# Reworking a minibinder against a hexosyltransferase, replacement by replacement

The target is a hexosyltransferase from Crustacea (the sequence may be a single domain of it).

Target sequence: MEVRVLCWVMTQPKNHESKARHIKATWGRRCNILLFMSSVNDSSLPAIALPVGEGREHLWEKTREAFRYIYQRHFQDADWFFKADDDT

Starting binder: GNYKETKTIHAIKKKNGKTYPFVATIEEEDGKTTIELSMDKNSSEYNFTEEGFEKVVETKIEEYKLEGDFDEVFEEAMDLLIEKFAEEN

Predicted complex (target, then binder):
């Protein structure tokens, strides 16, 4: 059995249909579980709405909330966890 | 024209209940791509948090030179990390 890979990608609503879709169609296919961390839900990606507000300080909060979400929900689902930004 | 671009993949390996952070740095310069793999020797104490990841002291382990589309190199970088460090526990 091959290694189980979870990837999460930091993104935002304006990038869902562009950068996030591109990742899903390319290197995201390598991931057994692929999640996009955003401020709005989008089940087609899927994108997860994290409980973060607006403003520059929320970049750090968003990253913290993403780690929390993955640990709470998916830590048992994978052997490797990859974090990337949506401009990859 | 001449240009240089750098991207970073942050990764965490989980084995036997422990976590180990790794970093892959992808650098593209003038159509040439290198992938540098690094690991943190002090990794297990600050599991799965942003703060723990920011405290990572990277030690360069390996470097690879590749050609290809950036998206293809990104997936290859993920596979290199997994392959290289699956055997080093």
């Amino acid at each position: 059995m091959e290694v189980r890979v979870l990837c999460w990608v930091m993104t935002q609503p304006k990038n869902h249909e562009s950068k996030a879709r591109h990742i899903k169609a390319t290197w995201g296919r390598r991931c057994n579980i692929l999640l996009f961390m955003s401020s709005v839900n989008d089940s087609s990606l899927p994108a997860i709405a994290l409980p973060v507000g607006e403003g520059r300080e929320h970049l750090w909060e968003k990253t913290r909330e993403a780690f929390r979400y993955i640990y709470q929900r998916h830590f048992q689902d994978a052997d490797w966890f990859f974090k990337a930004d949506d401009d990859t | 024209g001449n240009y240089k671009e750098t991207k970073t993949i942050h990764a965490i390996k989980k084995k036997n209940g422990k976590t180990y952070p790794f970093v892959a740095t992808i650098e593209e310069e003038d159509g040439k791509t290198t992938i540098e793999l690094s690991m943190d020797k002090n990794s297990s104490e600050y599991n799965f948090t942003e703060e723990g990841f920011e405290k990572v002291v990277e030690t360069k382990i390996e470097e690879y030179k590749l050609e290809g589309d950036f998206d293809e190199v990104f997936e290859e970088a993920m596979d290199l990390l997994i392959e290289k460090f699956a055997e080093e526990n």

Everything below, structures and changes in binding alike, was computed; nothing was measured at the bench.

## L81F

The parent here was the starting design. Its Leu81, on the binder's second helix, packed against the target's Trp80 and Phe82. The replacement put a larger, aromatic phenylalanine there.

Due to L81F, the interaction was predicted to be undermined. Phe81 still reached Trp80 and Phe82, but elsewhere the binder's Ile9 lost its packing on Phe82 and its Glu50 lost a salt bridge with the target's Arg64. Probably the bulkier ring fitted only at its neighbors' expense. The parent stayed as it was.

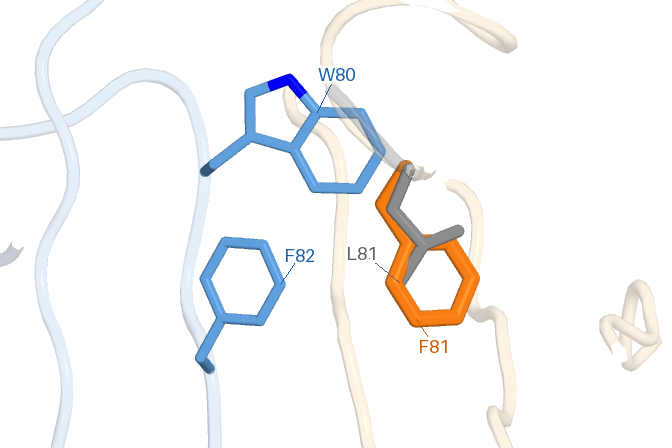
Close-up of L81F, with the old side chain in gray, the new one in orange and the target's Trp80 and Phe82 in blue. Here and below, any dashes link polar atoms that lie close in one sampled model; only those that persist from model to model count as bonds in the text.

## F53I

Phe53 sits on the binder's first helix, where its ring packed on the target's Phe67. Isoleucine is also greasy, but smaller and not aromatic.

The modeled complex suggested that F53I, versus the parent, loosened binding to the target. Ile53 held no steady contact with the target, and nearby Glu50 lost both its packing on Phe67 and its salt bridge with Arg64. The likely reason is reach: the shorter side chain left Phe67 without its partner. The parent was kept.

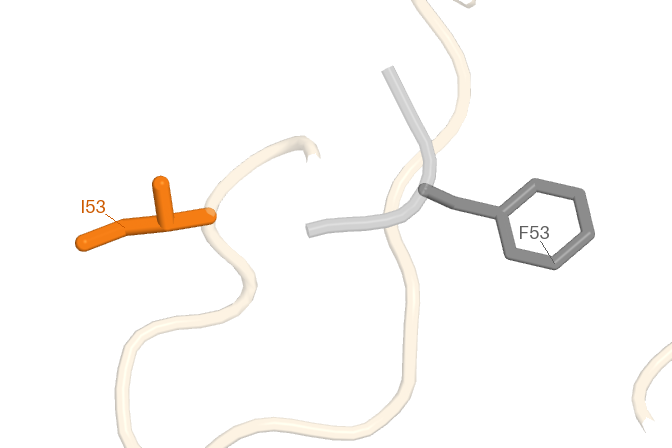
Close-up of F53I, with the old binder laid onto the new pose; no target residue is close enough to be drawn.

## F22Y

Phe22, on the binder's second strand, packed on the target's Trp80. Tyrosine keeps the aromatic ring and adds a hydroxyl.

The interaction made by the F22Y mutant was predicted to gain strength over the parent. Tyr22 packed on Trp80 just as Phe22 had, with no new contact to account for the gain. One guess is that the hydroxyl suits a partly exposed spot better than a bare ring does, but the contacts alone don't show it. F22Y was carried forward, so the parent now had Tyr22.

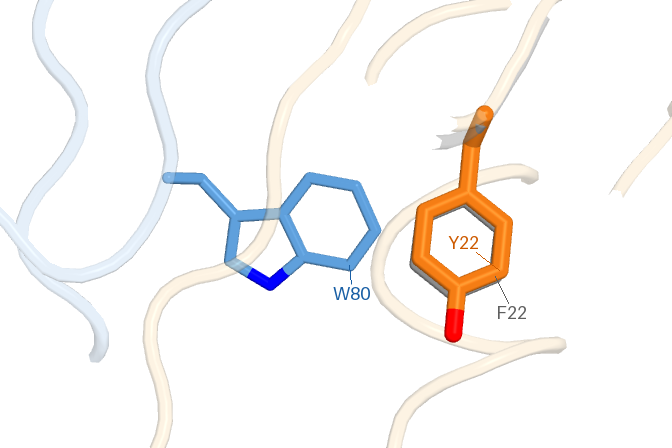
Close-up of F22Y beside the target's Trp80.

## D79V

Asp79, on the second helix, packed on the target's Arg30 and formed a salt bridge with it. Valine is similar in size but carries no charge.

As far as binding the target goes, D79V was predicted to be detrimental. Val79 still packed on Arg30, and the binder's Glu75 even picked up a salt bridge with that arginine, yet this did not make up the difference. The probable cost was the lost negative charge facing a positive one. Asp79 stayed in the parent.

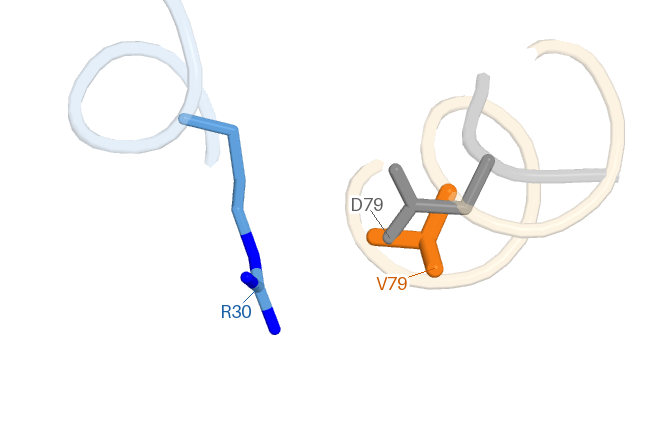
Close-up of D79V beside the target's Arg30.

## H10E, I12T and F74K

This mutant changed three residues. His10 and Ile12 lie on the first strand, pairing through their backbones with the target's Lys83 and Phe81 respectively; Ile12 also packed on the target's Phe67. Phe74, on the second helix, packed on the target's Trp27, Ala84 and Thr88.

Due to H10E, I12T and F74K together, the interaction was predicted to be badly undermined. None of the three new side chains could be placed reliably, so there are no new contacts to interpret. Two of the replacements swapped greasy side chains for polar ones, a plausible source of trouble, but the trio can't be split here. The parent was unchanged.

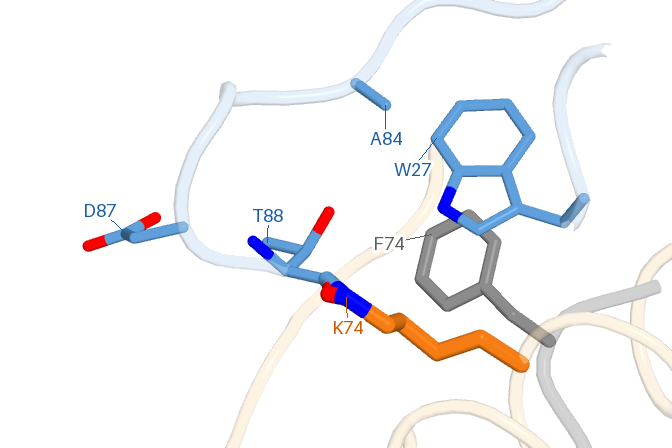
Close-up of F74K from this triple mutant, with the target's Trp27, Ala84, Asp87 and Thr88.

## I9V

Ile9, on the first strand, packed on the target's Phe82. Valine is the same kind of side chain, one carbon shorter.

The modeled complex suggested that I9V, versus the parent, loosened binding to the target. Val9 made only glancing contact with Phe82 and Lys83. Farther off, the binder's Lys7 lost its salt bridge with the target's Asp87, and Phe74 let go of Ala84 and Thr88. The missing carbon probably left Phe82 poorly covered. Ile9 was retained.

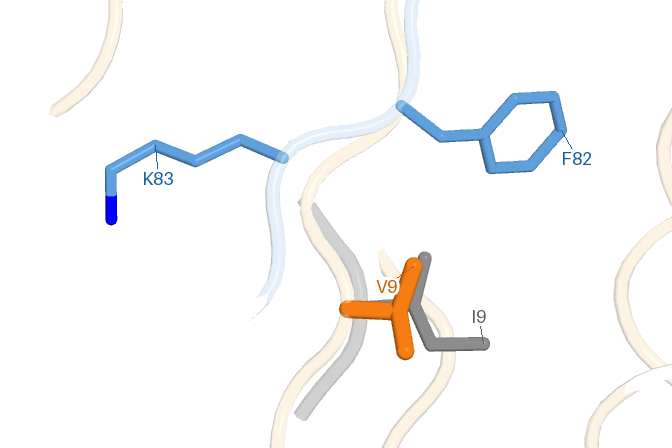
Close-up of I9V beside the target's Phe82 and Lys83.

## K14L, Y22T and L81N

Lys14, on the first strand, was a busy residue. Its side chain hydrogen-bonded to the backbone of the target's Phe75 and Ala78 and packed on Phe75 and Phe81, while its backbone paired with Asp79. Its one awkward feature was the like charge of the target's Arg4 nearby. Tyr22 packed on Trp80, and Leu81 on Trp80 and Phe82.

The interaction made by the K14L, Y22T and L81N mutant was predicted to lose a great deal of strength against the parent. The new side chains had no trustworthy placement. Leucine would ease the charge clash with Arg4 but cannot make the lysine's side-chain hydrogen bonds, which may have mattered more. How the loss divides among the three is unknown. None was kept.

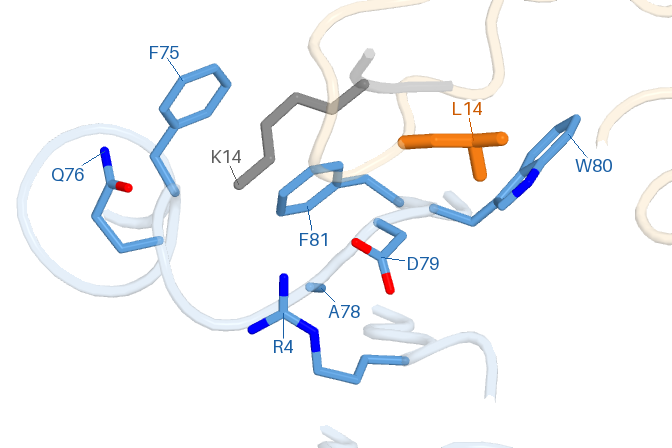
Close-up of K14L, with the mutant laid onto the earlier design's pose, near the target's Arg4, Phe75, Ala78, Asp79 and Phe81.

## F74K

This was one member of the earlier H10E trio, now on its own. In the parent, Phe74 packed on the target's Trp27, Ala84 and Thr88.

As far as binding the target goes, F74K was predicted to be detrimental. Lys74 kept to Trp27 and gained a hydrogen bond to the backbone of Thr88, but the binder's Lys7 lost its salt bridge with Asp87, Ile9 its packing on Phe82, and Leu81 its packing on Trp80. A flexible, charged chain was probably a poor stand-in for an aromatic ring here. Phe74 stayed.

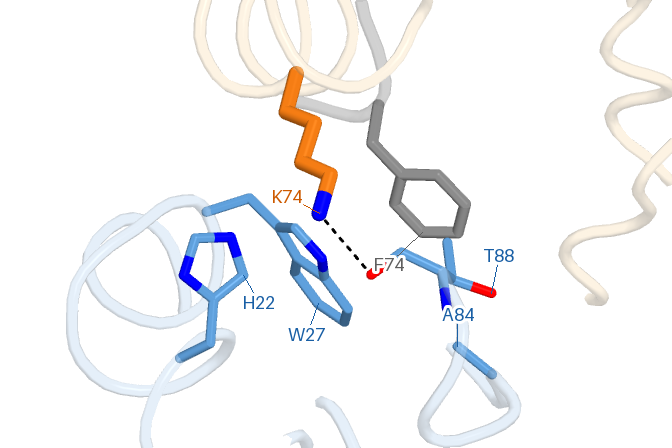
Close-up of F74K as a single replacement, with the target's His22, Trp27, Ala84 and Thr88.

## I12D, E50H and D71R

Ile12 packed on the target's Phe67 and paired through its backbone with Phe81. Glu50, on the first helix, packed on Trp60, Thr63 and Phe67. Asp71, on the second helix, only grazed His22 and Thr88.

Due to I12D, E50H and D71R, the interaction was predicted to be severely undermined. No new side chain had a dependable position. An aspartate facing Phe67 would put a charge against a greasy ring, a likely contributor, though the other two can't be cleared. The parent carried on unchanged.

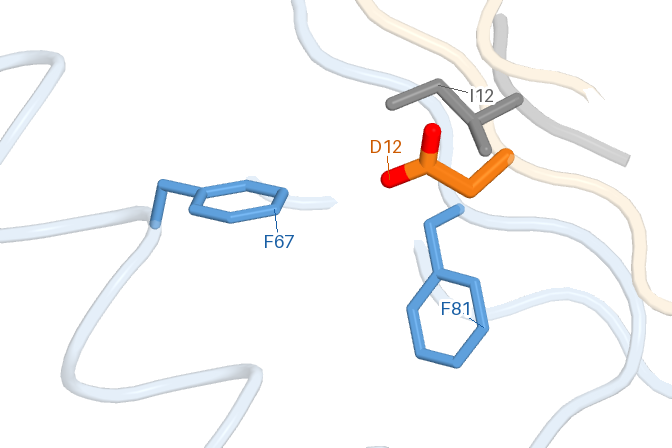
Close-up of I12D from this triple mutant, beside the target's Phe67 and Phe81.

## Y22F, F48Y and F74I

Y22F reversed the replacement carried forward earlier. Phe48, in the loop before the first helix, was buried among the target's Trp8, Phe67, Ile70, Tyr71, Phe75 and Phe81. Phe74 was swapped for the smaller isoleucine.

The modeled complex suggested that Y22F, F48Y and F74I, versus the parent, greatly loosened binding to the target. Phe22 still packed on Trp80, but Tyr48 kept only Phe67 and Ile74 only Trp27. Tyrosine's hydroxyl may sit badly in such a greasy pocket, although the three effects remain mixed. All three were dropped.

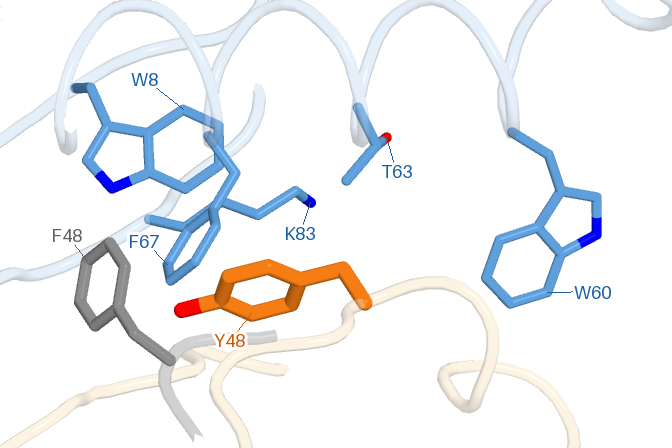
Close-up of F48Y, with the old binder laid onto the new pose, near the target's Trp8, Trp60, Thr63, Phe67 and Lys83.

## F48P

Here position 48 was changed alone, from the parent's deeply packed phenylalanine to a small, rigid proline.

The interaction made by the F48P mutant was predicted to lose strength against the parent. Pro48 touched only Phe67. Neighboring Thr49 and Phe53 found some new packing, the latter on Trp8 and Thr63, while Glu50 lost Thr63 and Phe67. Proline was probably too small to fill the space the ring had occupied. Phe48 remained.

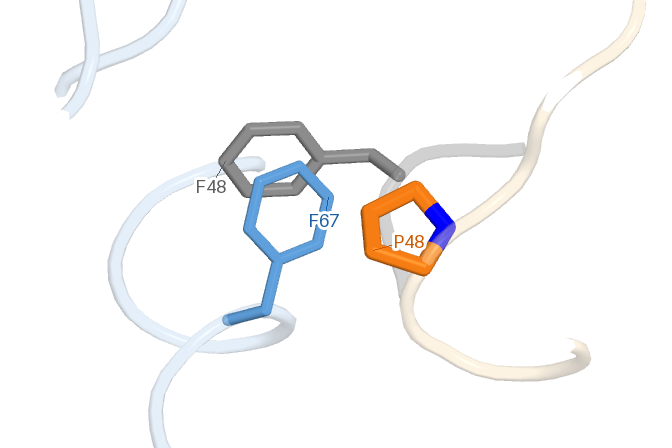
Close-up of F48P, with the old binder laid onto the new pose, beside the target's Phe67.

## A11M, I12W and T19W

Ala11 and Ile12 are neighbors on the first strand: the former packed on Trp80 and Phe82, the latter on Phe67, with backbone pairing to Phe81. Thr19, on the second strand, packed on Phe75. Every replacement was larger.

As far as binding the target goes, A11M, I12W and T19W together were predicted to be highly detrimental. The new side chains were not modeled with any certainty. Crowding is the natural suspicion, but which residue caused it can't be told. The parent stood.

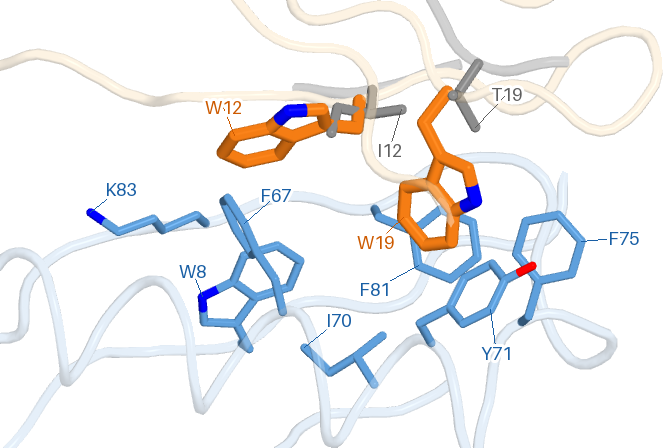
Close-up of I12W and T19W, with the target's Trp8, Phe67, Ile70, Tyr71, Phe75, Phe81 and Lys83.

## I12T

Now Ile12 was changed alone, to the smaller and more polar threonine.

Due to I12T, the interaction was predicted to be heavily undermined. Thr12 kept the backbone pairing with Phe81 but lost the packing on Phe67, and Glu50 lost its own packing on Phe67 and Thr63. Phe53 gained Trp60 and Thr63, without rescuing the result. With the backbone bond intact, the missing greasy bulk is the likeliest cause. Ile12 was kept.

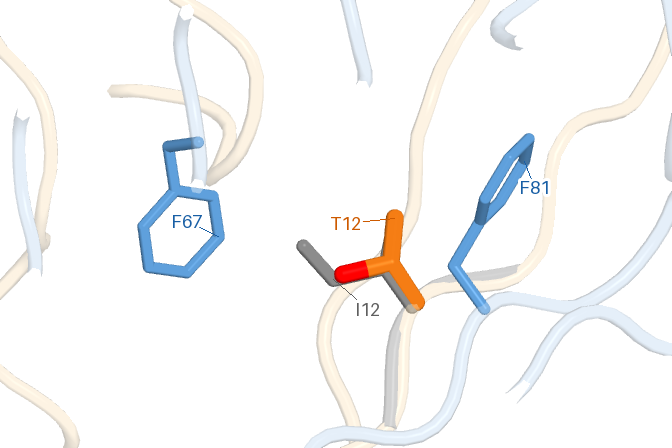
Close-up of I12T as a single replacement, beside the target's Phe67 and Phe81.

## A11V, I12V and T19L

The same three positions as in the methionine and tryptophan mutant received milder, greasy side chains. The parent's contacts were as before: Trp80 and Phe82 for Ala11, Phe67 and Phe81 for Ile12, Phe75 for Thr19.

The modeled complex suggested that A11V, I12V and T19L, versus the parent, loosened binding to the target by a wide margin. Again the new side chains had no settled position. Valine at 12 is shorter than isoleucine, while the other two replacements add bulk, so poor fit is plausible; the blame can't be divided. The parent was unaltered.

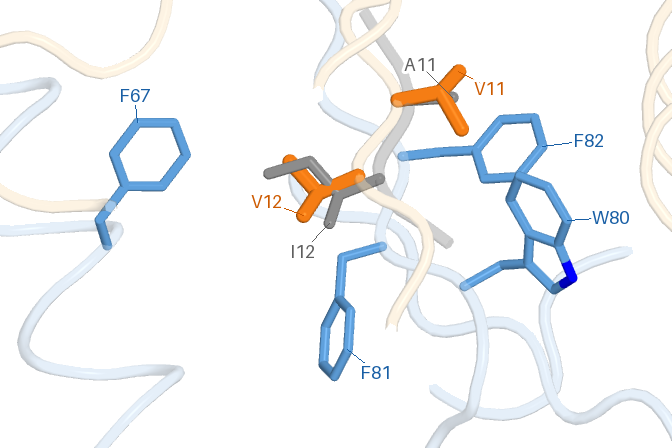
Close-up of A11V and I12V, with the target's Phe67, Trp80, Phe81 and Phe82.

## K13W, E50S and F53M

Lys13, on the first strand, packed on Trp80. Glu50 packed on Trp60, Thr63 and Phe67, and Phe53 on Phe67.

The interaction made by the K13W, E50S and F53M mutant was predicted to lose strength against the parent. Trp13 covered Asp79 as well as Trp80, and Met53 reached Trp60, Thr63 and Phe67. Ser50, however, merely brushed Tyr71, and the binder's Asp79 lost its packing on Arg30. Serine was probably too short to replace glutamate's contacts, though that doesn't isolate it as the cause. None was adopted.

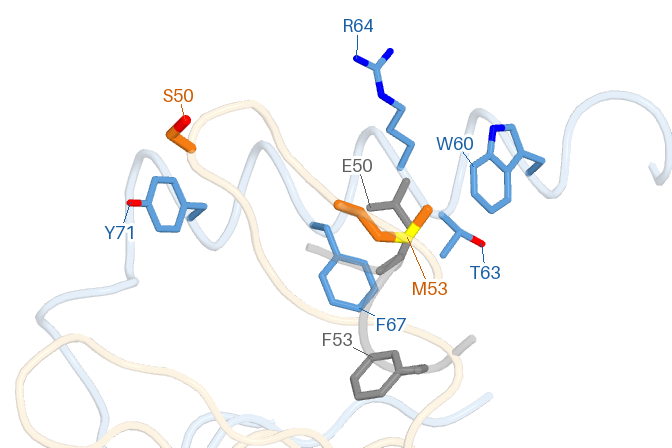
Close-up of E50S and F53M, with the old binder laid onto the new pose, near the target's Trp60, Thr63, Arg64, Phe67 and Tyr71.

## A11Y, F48V and L81F

Ala11 and Leu81 both packed on Trp80 and Phe82; Phe48 filled its pocket of six target residues. Two sites gained a ring, and one lost it.

As far as binding the target goes, A11Y, F48V and L81F together were predicted to be strongly detrimental. No reliable contacts emerged for the new side chains. Valine is much smaller than phenylalanine and may have left the pocket underfilled, but the other two changes muddy the picture. The parent was retained.

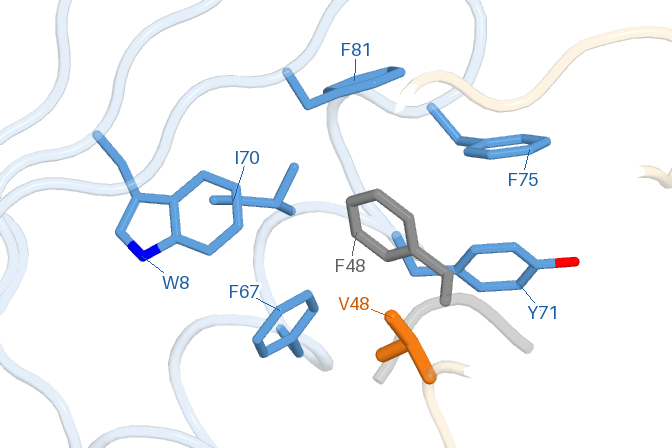
Close-up of F48V, with the mutant laid onto the earlier design's pose, among the target's Trp8, Phe67, Ile70, Tyr71, Phe75 and Phe81.

## M39R, Y46F and N47P

Met39 lies on the binder's third strand; Tyr46 and Asn47 lie in the loop leading to Phe48. None had a steady contact with the target.

Due to M39R, Y46F and N47P, the interaction was predicted to be reinforced. The new residues touched nothing on the target either, so the contacts don't explain the gain. Proline's rigidity might steady the loop next to Phe48, but that is a guess, and the three were never separated. All three were carried forward.

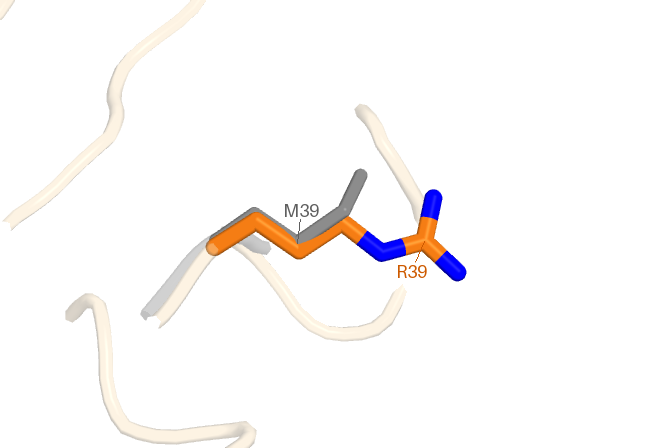
Close-up of M39R; no target residue is close enough to be drawn.

## The best design

The overall best combined F22Y with M39R, Y46F and N47P, and was predicted to bind far better than the starting design.

Final binder: GNYKETKTIHAIKKKNGKTYPYVATIEEEDGKTTIELSRDKNSSEFPFTEEGFEKVVETKIEEYKLEGDFDEVFEEAMDLLIEKFAEEN

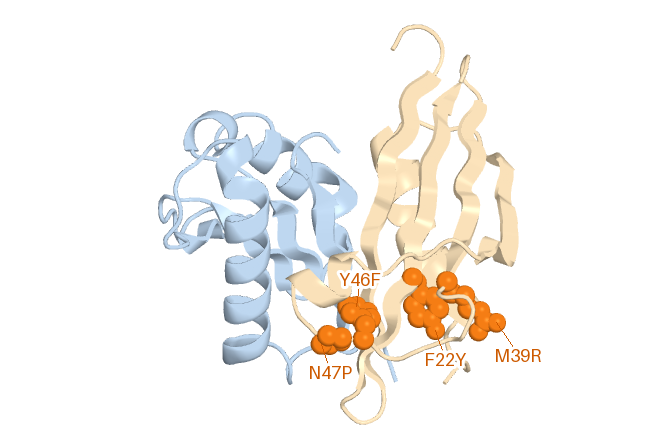
The whole final complex, with the target in pale blue, the binder in pale orange and the side chains that differ from the start as orange spheres.

## What this target wants from a binder

The predictions favor a greasy, well-filled interface with charges at selected points. Ile12 is the clearest case: threonine alone was predicted to be very costly, so keep a large aliphatic side chain against the target's Phe67. Ile9 wants its full length over Phe82, since even valine fell short.

Phenylalanine is favored at 48, in the pocket around Phe67 and Phe75, and proline is not; tyrosine and valine also did poorly there, but only in company. Keep phenylalanine at 53 and 74 too: isoleucine at 53 and lysine at 74 each lost predicted binding alone. At 81, leucine is preferred to phenylalanine. At 22, an aromatic ring with a hydroxyl looks best against Trp80.

Asp79 should stay acidic to face Arg30. Lys14, with its hydrogen bonds to the target's backbone, is worth keeping, although its replacement was only tried alongside others. The same doubt covers positions 10, 11, 13, 19, 50 and 71. Finally, residues away from the interface deserve attention: the changes at 39, 46 and 47 were predicted to help as a set, for reasons the contacts leave open.